Designing a minibinder for a TetR/AcrR family transcriptional regulator from Providencia

Target sequence: MKKLTKACWIKAGFDVLDTEGHTRFSSEHIARKLNVTRGSFYHHFKNREEYVRTLLECWELEYTQQMLALANSAHTLDDILKKYLDVASQKHPSREVAIRAWALNDPIVSEYQQRVDETRLAFVTQKLNRLFIPRHYTDMLSKLIHLCFIGGQMSGDRHNNQEFNQLILDALRLKARLFNF

Starting binder, 93 residues: FYEILLAALKGKSPAEKKALKFIGKVLAVASWDFFFGGDAPDDDSDEAEAKYLIKAGKKGYKKFLKKYKNDPDVQKISEDEFLAMLRALIDAH

Folding the sequences together gives this model.
Amino acid sequence: MKKLTKACWIKAGFDVLDTEGHTRFSSEHIARKLNVTRGSFYHHFKNREEYVRTLLECWELEYTQQMLALANSAHTLDDILKKYLDVASQKHPSREVAIRAWALNDPIVSEYQQRVDETRLAFVTQKLNRLFIPRHYTDMLSKLIHLCFIGGQMSGDRHNNQEFNQLILDALRLKARLFNF
Amino acid sequence: FYEILLAALKGKSPAEKKALKFIGKVLAVASWDFFFGGDAPDDDSDEAEAKYLIKAGKKGYKKFLKKYKNDPDVQKISEDEFLAMLRALIDAH
Repeated sequence: MKKLTKACWIKAGFDVLDTEGHTRFSSEHIARKLNVTRGSFYHHFKNREEYVRTLLECWELEYTQQMLALANSAHTLDDILKKYLDVASQKHPSREVAIRAWALNDPIVSEYQQRVDETRLAFVTQKLNRLFIPRHYTDMLSKLIHLCFIGGQMSGDRHNNQEFNQLILDALRLKARLFNF
Repeated sequence: FYEILLAALKGKSPAEKKALKFIGKVLAVASWDFFFGGDAPDDDSDEAEAKYLIKAGKKGYKKFLKKYKNDPDVQKISEDEFLAMLRALIDAH
């Protein structure tokens, strides 16, 4: 019998979310994928709640590290926002889509999803506050970018996400043309 | 930024208020162009941004005087005074 780590269980849980969605997420299914007994699960986690919280804490931390890497970029705000929007672009069902769908009916997952959404919105707002425009416009633009980020994650064909991201950037550029100075 | 601009307007002459309001528009457009424009520089440091905004202010001063060509109090505002007001708003932001 191979000895598994807590990290092996976390990786396998994410693999199920990425490829099969939250409806396939169970200790029984994941144990089968790992070729171990369900009893092996209890060596690492007290219960399902602890497993879910541990997994989502890893997801939230990984996202924070990605945001910090973007914040340290020497690129323009346009490039930072493009890279931020491109995080939603993946070739297969994304972890983000699976977790958001799961959050609709799970109060624990909803807690983590809400906290991540608040952090993402705050990041965009912080970057847009470098503009010399009124705060209500930066708040409005931040919300639009955030909703477009979610829409880009949830919209169908992943090969077209670059098109959605470019539409967002083009809309931001068009607003400058519409201001009468 | 709006609160900074409103605070800067307090106690100013009518000509200075016209200048500060015009400068606010210059900074809004120029900061947008700096970060989102097609010709946006690759360097987004505070120093590069400030240099870009000051350059926009020099162009804006000429447009400001033209807009208010019939206001003798506006015509008395020097470029140095205009840019000093602009720099104060940049530093406060």

All structures and outcomes here are computed predictions, and none has been tested by experiment.

1. The first round makes two changes in the binder's second helix, V29→Y and W32→M. V29 has no stable contact, while W32 rests against the target's L131, L141, L172 and K175 and hydrogen bonds to the backbone of L172. Is the predicted binding stronger, weaker or unchanged? About unchanged, so the starting design stays. M32 keeps only target L131, but Y29 reaches target A176, R177 and N180. The tyrosine's gains may offset the loss of the tryptophan.

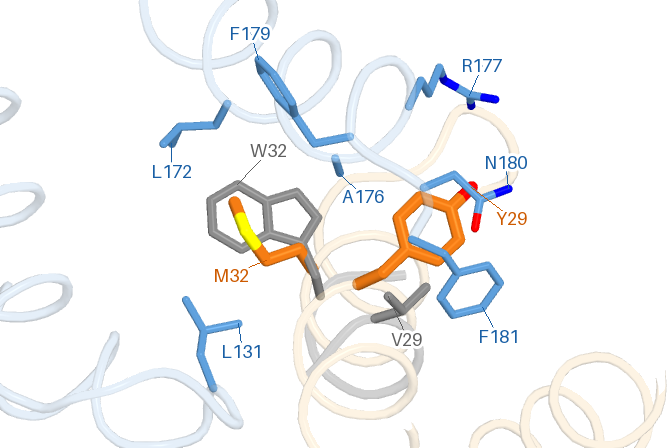
W32→M and V29→Y near target residues including L131, L172, A176, R177 and N180, with old side chains gray, new ones orange and the target's residues blue. Only one of the repeated predictions is pictured each time, with dashes for its possible hydrogen bonds; the description keeps to bonds found in a majority of the models.

2. V74→A shortens a residue in the binder's fourth helix that has no lasting contact with the target. What does this do to predicted affinity? It leaves it much as it was, and the change is dropped. A74 also stays clear of the target, which probably explains the lack of effect.

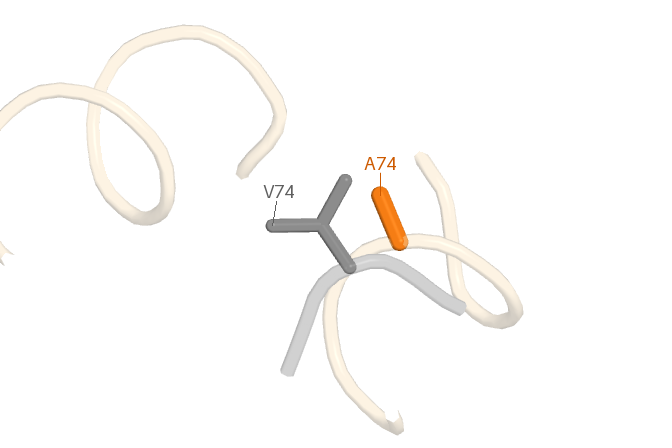
V74→A, with no target residue close enough to be drawn.

3. L27→I alters a second-helix residue that leans on the target's F132. What effect should we expect on binding? Essentially none, and leucine stays. I27 meets the same ring, and a few contacts shift elsewhere. Two hydrophobic side chains of equal size seem to serve equally well here.

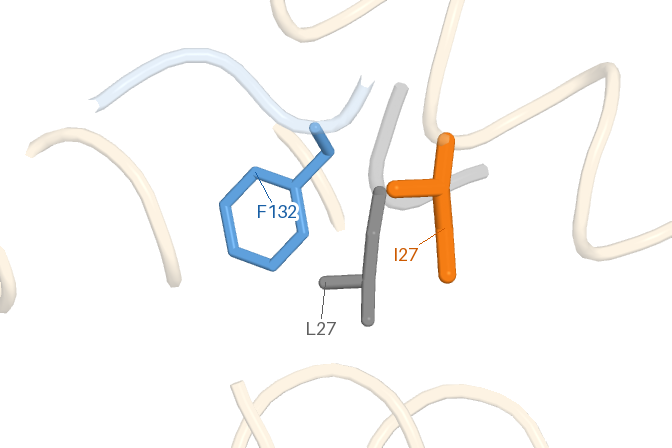
L27→I beside target F132.

4. This round pairs S31→Q in the second helix with S45→N in the following loop. S31 sits against the target's L131 and F132 and hydrogen bonds to the F132 backbone, while S45 only grazes target R130. Does the model see a better or a worse binder? A worse one, and both changes are discarded. The binder can no longer be placed reliably, so its new contacts are unknown. Glutamine may be too long for the serine's space, though the asparagine could share the blame.

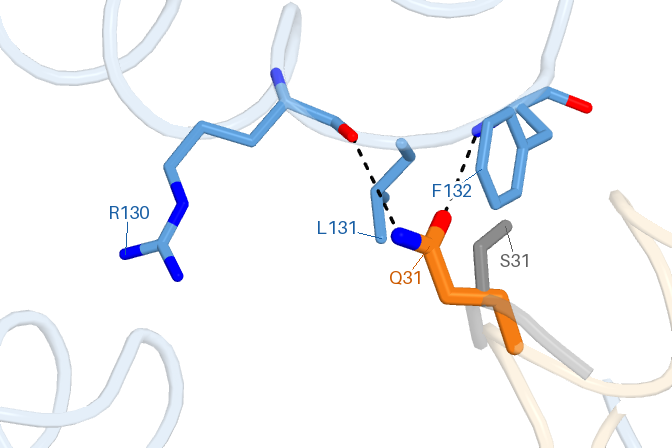
S31→Q with target R130, L131 and F132.

5. Next come K25→R in the second helix and E49→K in the third. K25 lies against the target's F181, and E49 forms a salt bridge with target R130. Is the pair predicted to enhance affinity, reduce it or be neutral? To reduce it, so neither is kept. The binding position again becomes uncertain. Repulsion between the new lysine and target R130 is a plausible cause, but the two changes are not tested separately.

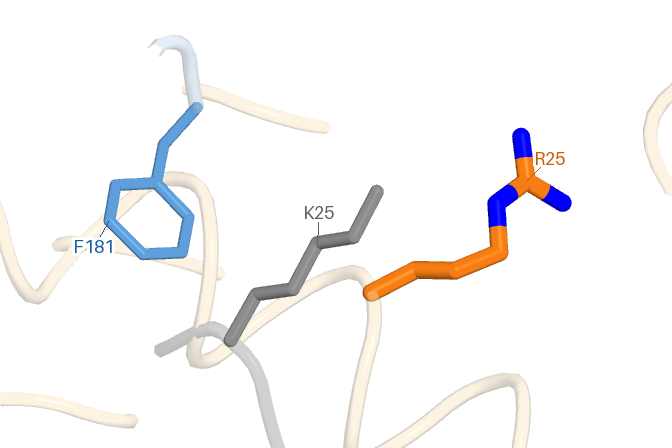
K25→R near target F181, with the variant laid onto the earlier design's pose.

6. F1→M and Y2→E replace two aromatic residues at the binder's N-terminus, which touch the target's F132 and P134 respectively. Stronger, weaker or no change in the prediction? Stronger, and this becomes the best design so far. M1 reaches both F132 and I133 on the target, E2 has no stable contact, and the binder's H93 adds a hydrogen bond to the backbone of target L131. Flexible methionine may fit this hydrophobic loop better, although either change could be responsible.

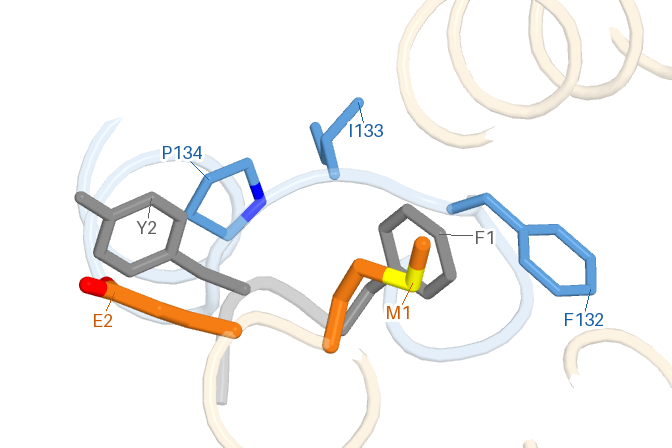
F1→M and Y2→E with target F132, I133 and P134.

7. H93→G removes the binder's last side chain. The histidine hydrogen bonds to the backbone of target N129 and L131 and nestles against R130 and F132. What happens to modelled affinity? It falls sharply, and histidine stays. The model finds no dependable way to seat the variant. Glycine offers neither a ring nor side-chain hydrogen bonds, so this single change suggests that H93 is an anchor.

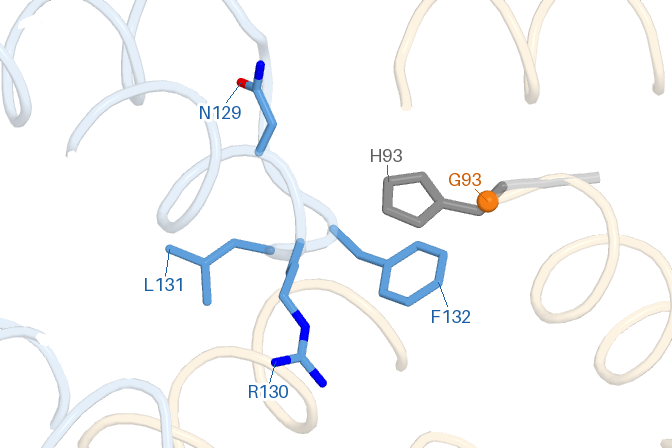
H93→G with target N129, R130, L131 and F132.

8. K25→P and F36→L both fall in the second helix. K25 touches the target's F181, and F36 sits among target L77, D78, L128, L131 and L172. What is the expected effect on binding? Very little, and the pair is set aside. P25 still touches F181, while L36 only brushes the pocket. The binder's W32 and A40 pick up contacts with target R173 and D78 respectively, which may compensate for the looser fit.

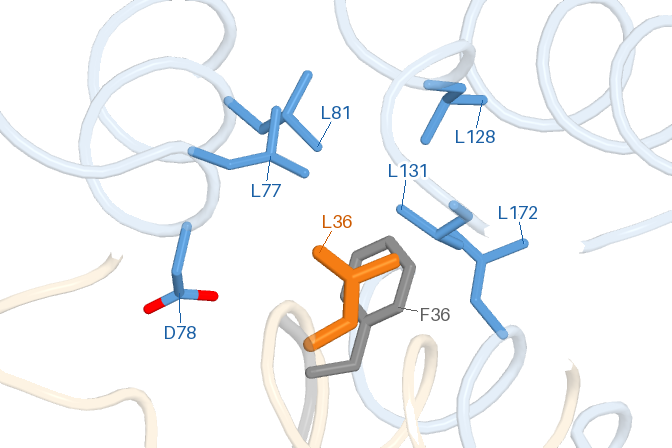
F36→L among target L77, D78, L81, L128, L131 and L172.

9. D33→K reverses a charge in the second helix, where the aspartate makes only faint contact with the target's A176. Is the predicted result a better or a worse binder? A far better one, and it becomes the best design so far. K33 lies along target F179 and hydrogen bonds to the backbone of F179 and F181. The binder's W32, F36 and K63 also gain target F179, L169 and F181 respectively, though W32 loses L131. A long, positive side chain probably suits the backbone carbonyls of the target's C-terminal tail, which aspartate cannot donate hydrogen bonds to.

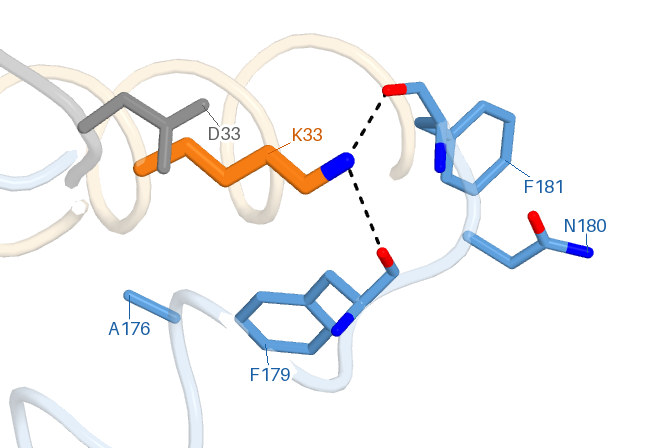
D33→K with target A176, F179, N180 and F181.

10. D42→Q removes a charge from the loop after the binder's second helix, at a residue that skims the target's H75 and T76. Does the model class it as enhancing affinity, reducing it or neutral? Roughly neutral, so it is not kept. Q42 just brushes T76, and this position seems too peripheral to matter much.

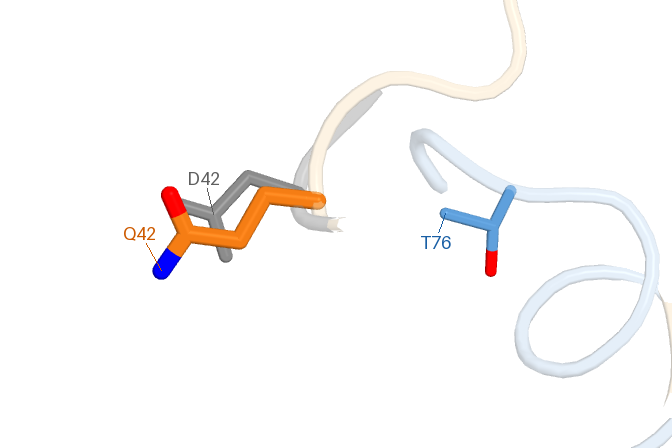
D42→Q near target T76.

11. This round combines F35→L with H93→Q. F35, in the second helix, presses against the target's L77, R130 and L131, while H93 bonds to the backbone of target N129 and L131 and touches R130 and F132. Is predicted binding stronger, weaker or the same? Much weaker, and both are rejected. L35 keeps the same neighbors, but Q93 loses the L131 bond and the R130 contact, and the binder's D46 loses its salt bridge to R130. Losing histidine is a likely cause, given round 7, though the smaller residue at 35 may contribute.

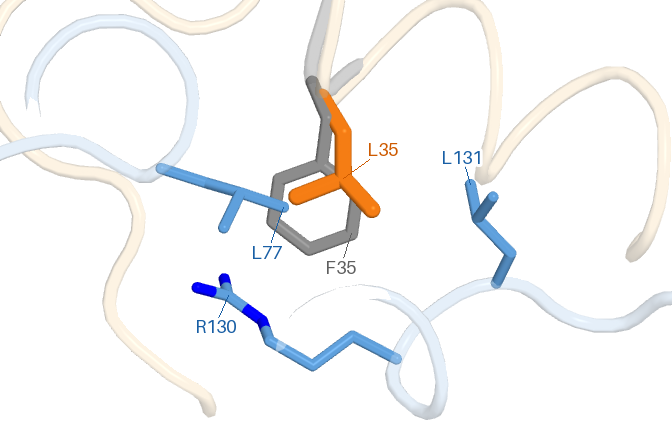
F35→L with target L77, R130 and L131.

12. A28→L and W32→T lie a turn apart in the second helix. A28 lightly touches the target's F132 and I133. W32 now contacts target I133, L141, L172, K175, A176 and F179 and bonds to the L172 backbone. What do these changes do to computed affinity? They cut it greatly, and neither is carried forward. L28 reaches target I133 and F179, but T32 keeps only A176, and nearby binder residues lose contacts too. Methionine was tolerated at 32 alongside Y29, so threonine may simply be too short and polar, or L28 may crowd the site.

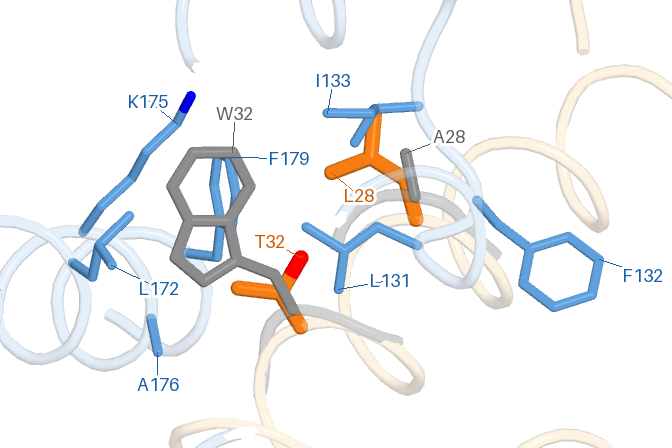
W32→T and A28→L with target residues including I133, L172, K175, A176 and F179.

13. Now take F36→Y and L53→E. F36 occupies the pocket formed by the target's L77, D78, L81, L131, L169 and L172, and L53, in the third helix, rests on target F132. What should we expect for binding? A large loss, with no trustworthy placement on the target, so both changes go. Each puts a polar group into a largely hydrophobic contact, where it would probably give up water without finding a partner. Either could account for the drop.

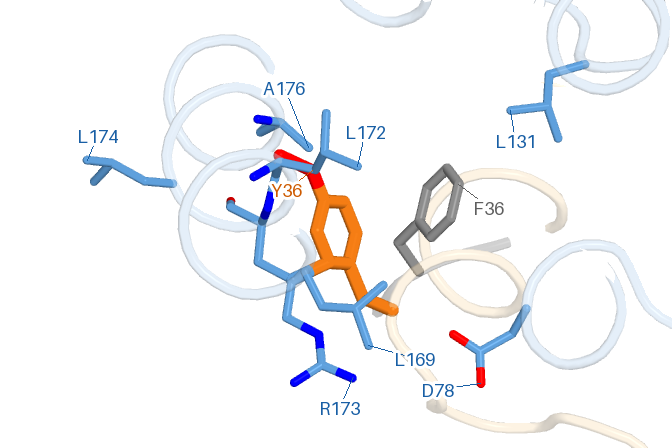
F36→Y with target residues including D78, L131, L169, L172 and R173.

14. D44→L puts a hydrophobic side chain in the binder's loop. D44 touches the target's T76, hydrogen bonds to the L77 backbone, and holds R130 through a salt bridge and a bond from its own backbone. Better or worse, according to the model? Worse, so aspartate stays. L44 retains only the T76 contact. Leucine has no carboxylate for those polar partners, and the lost backbone bond hints that the loop also shifts.

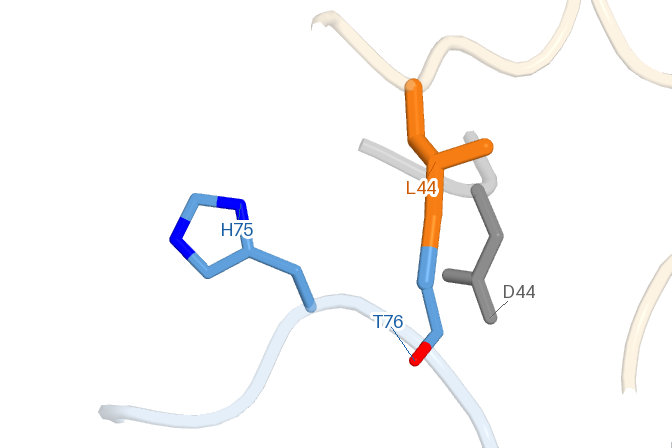
D44→L near target H75 and T76, with the old binder laid onto the new pose.

15. V29→A trims a second-helix residue that now touches the target's F179 and F181, and E49→L replaces a third-helix residue salt-bridged to target R130. Is the pair predicted to enhance affinity, reduce it or be neutral? To enhance it, and both changes are kept. A29 still meets both rings, while L49 only grazes target R130 and F132. The binder's D44 gains a backbone hydrogen bond with target H75, and its K33 loses hold of target F179. These contacts do not clearly explain the gain, but the E49 salt bridge appears dispensable.

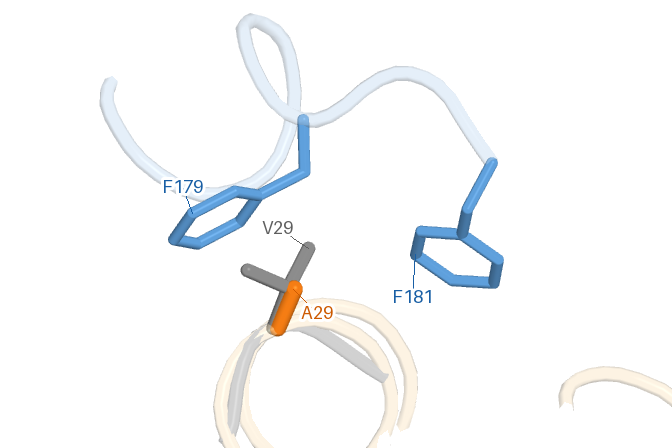
V29→A with target F179 and F181.

The best design overall comes from round 15. It carries F1→M, Y2→E, V29→A, D33→K and E49→L, and is predicted to bind far better than the start, with a confidently modelled interface.

Final sequence: MEEILLAALKGKSPAEKKALKFIGKVLAAASWKFFFGGDAPDDDSDEALAKYLIKAGKKGYKKFLKKYKNDPDVQKISEDEFLAMLRALIDAH

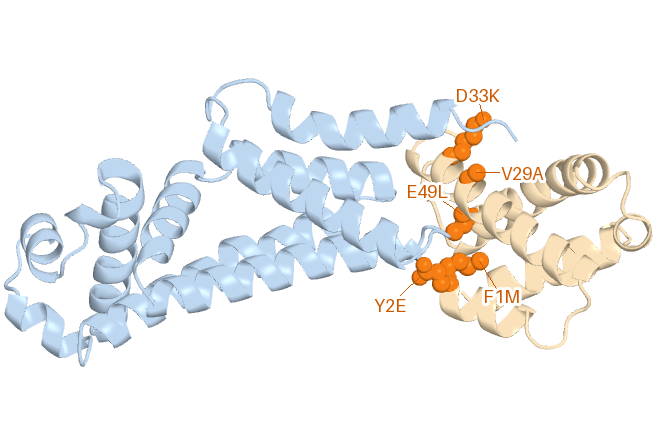
The final complex, with the target pale blue, the binder pale orange and the side chains that differ from the start as orange spheres.

For this target, the predictions favor a helix that lays large hydrophobic side chains, the binder's W32, F35 and F36, into the surface around target L77, L131 and L172. Binder M1, L27, L53 and I90 add nonpolar cover for target F132, with a small S31 bonding to its backbone. Single changes give the clearest support to three binder residues: lysine at 33 beside the target's tail, aspartate at 44 facing target R130, and histidine at 93 against the backbone of target N129 and L131. Alanine is enough at binder position 29, while 42 and 74 tolerate the changes tried.

The predictions argue against removing the binder's H93 or making its position 44 hydrophobic. Less certainly, because these changes came in pairs, they also argue against a longer side chain at binder position 31, a short polar one at 32, polar groups at 36 or 53, and a positive charge at 49.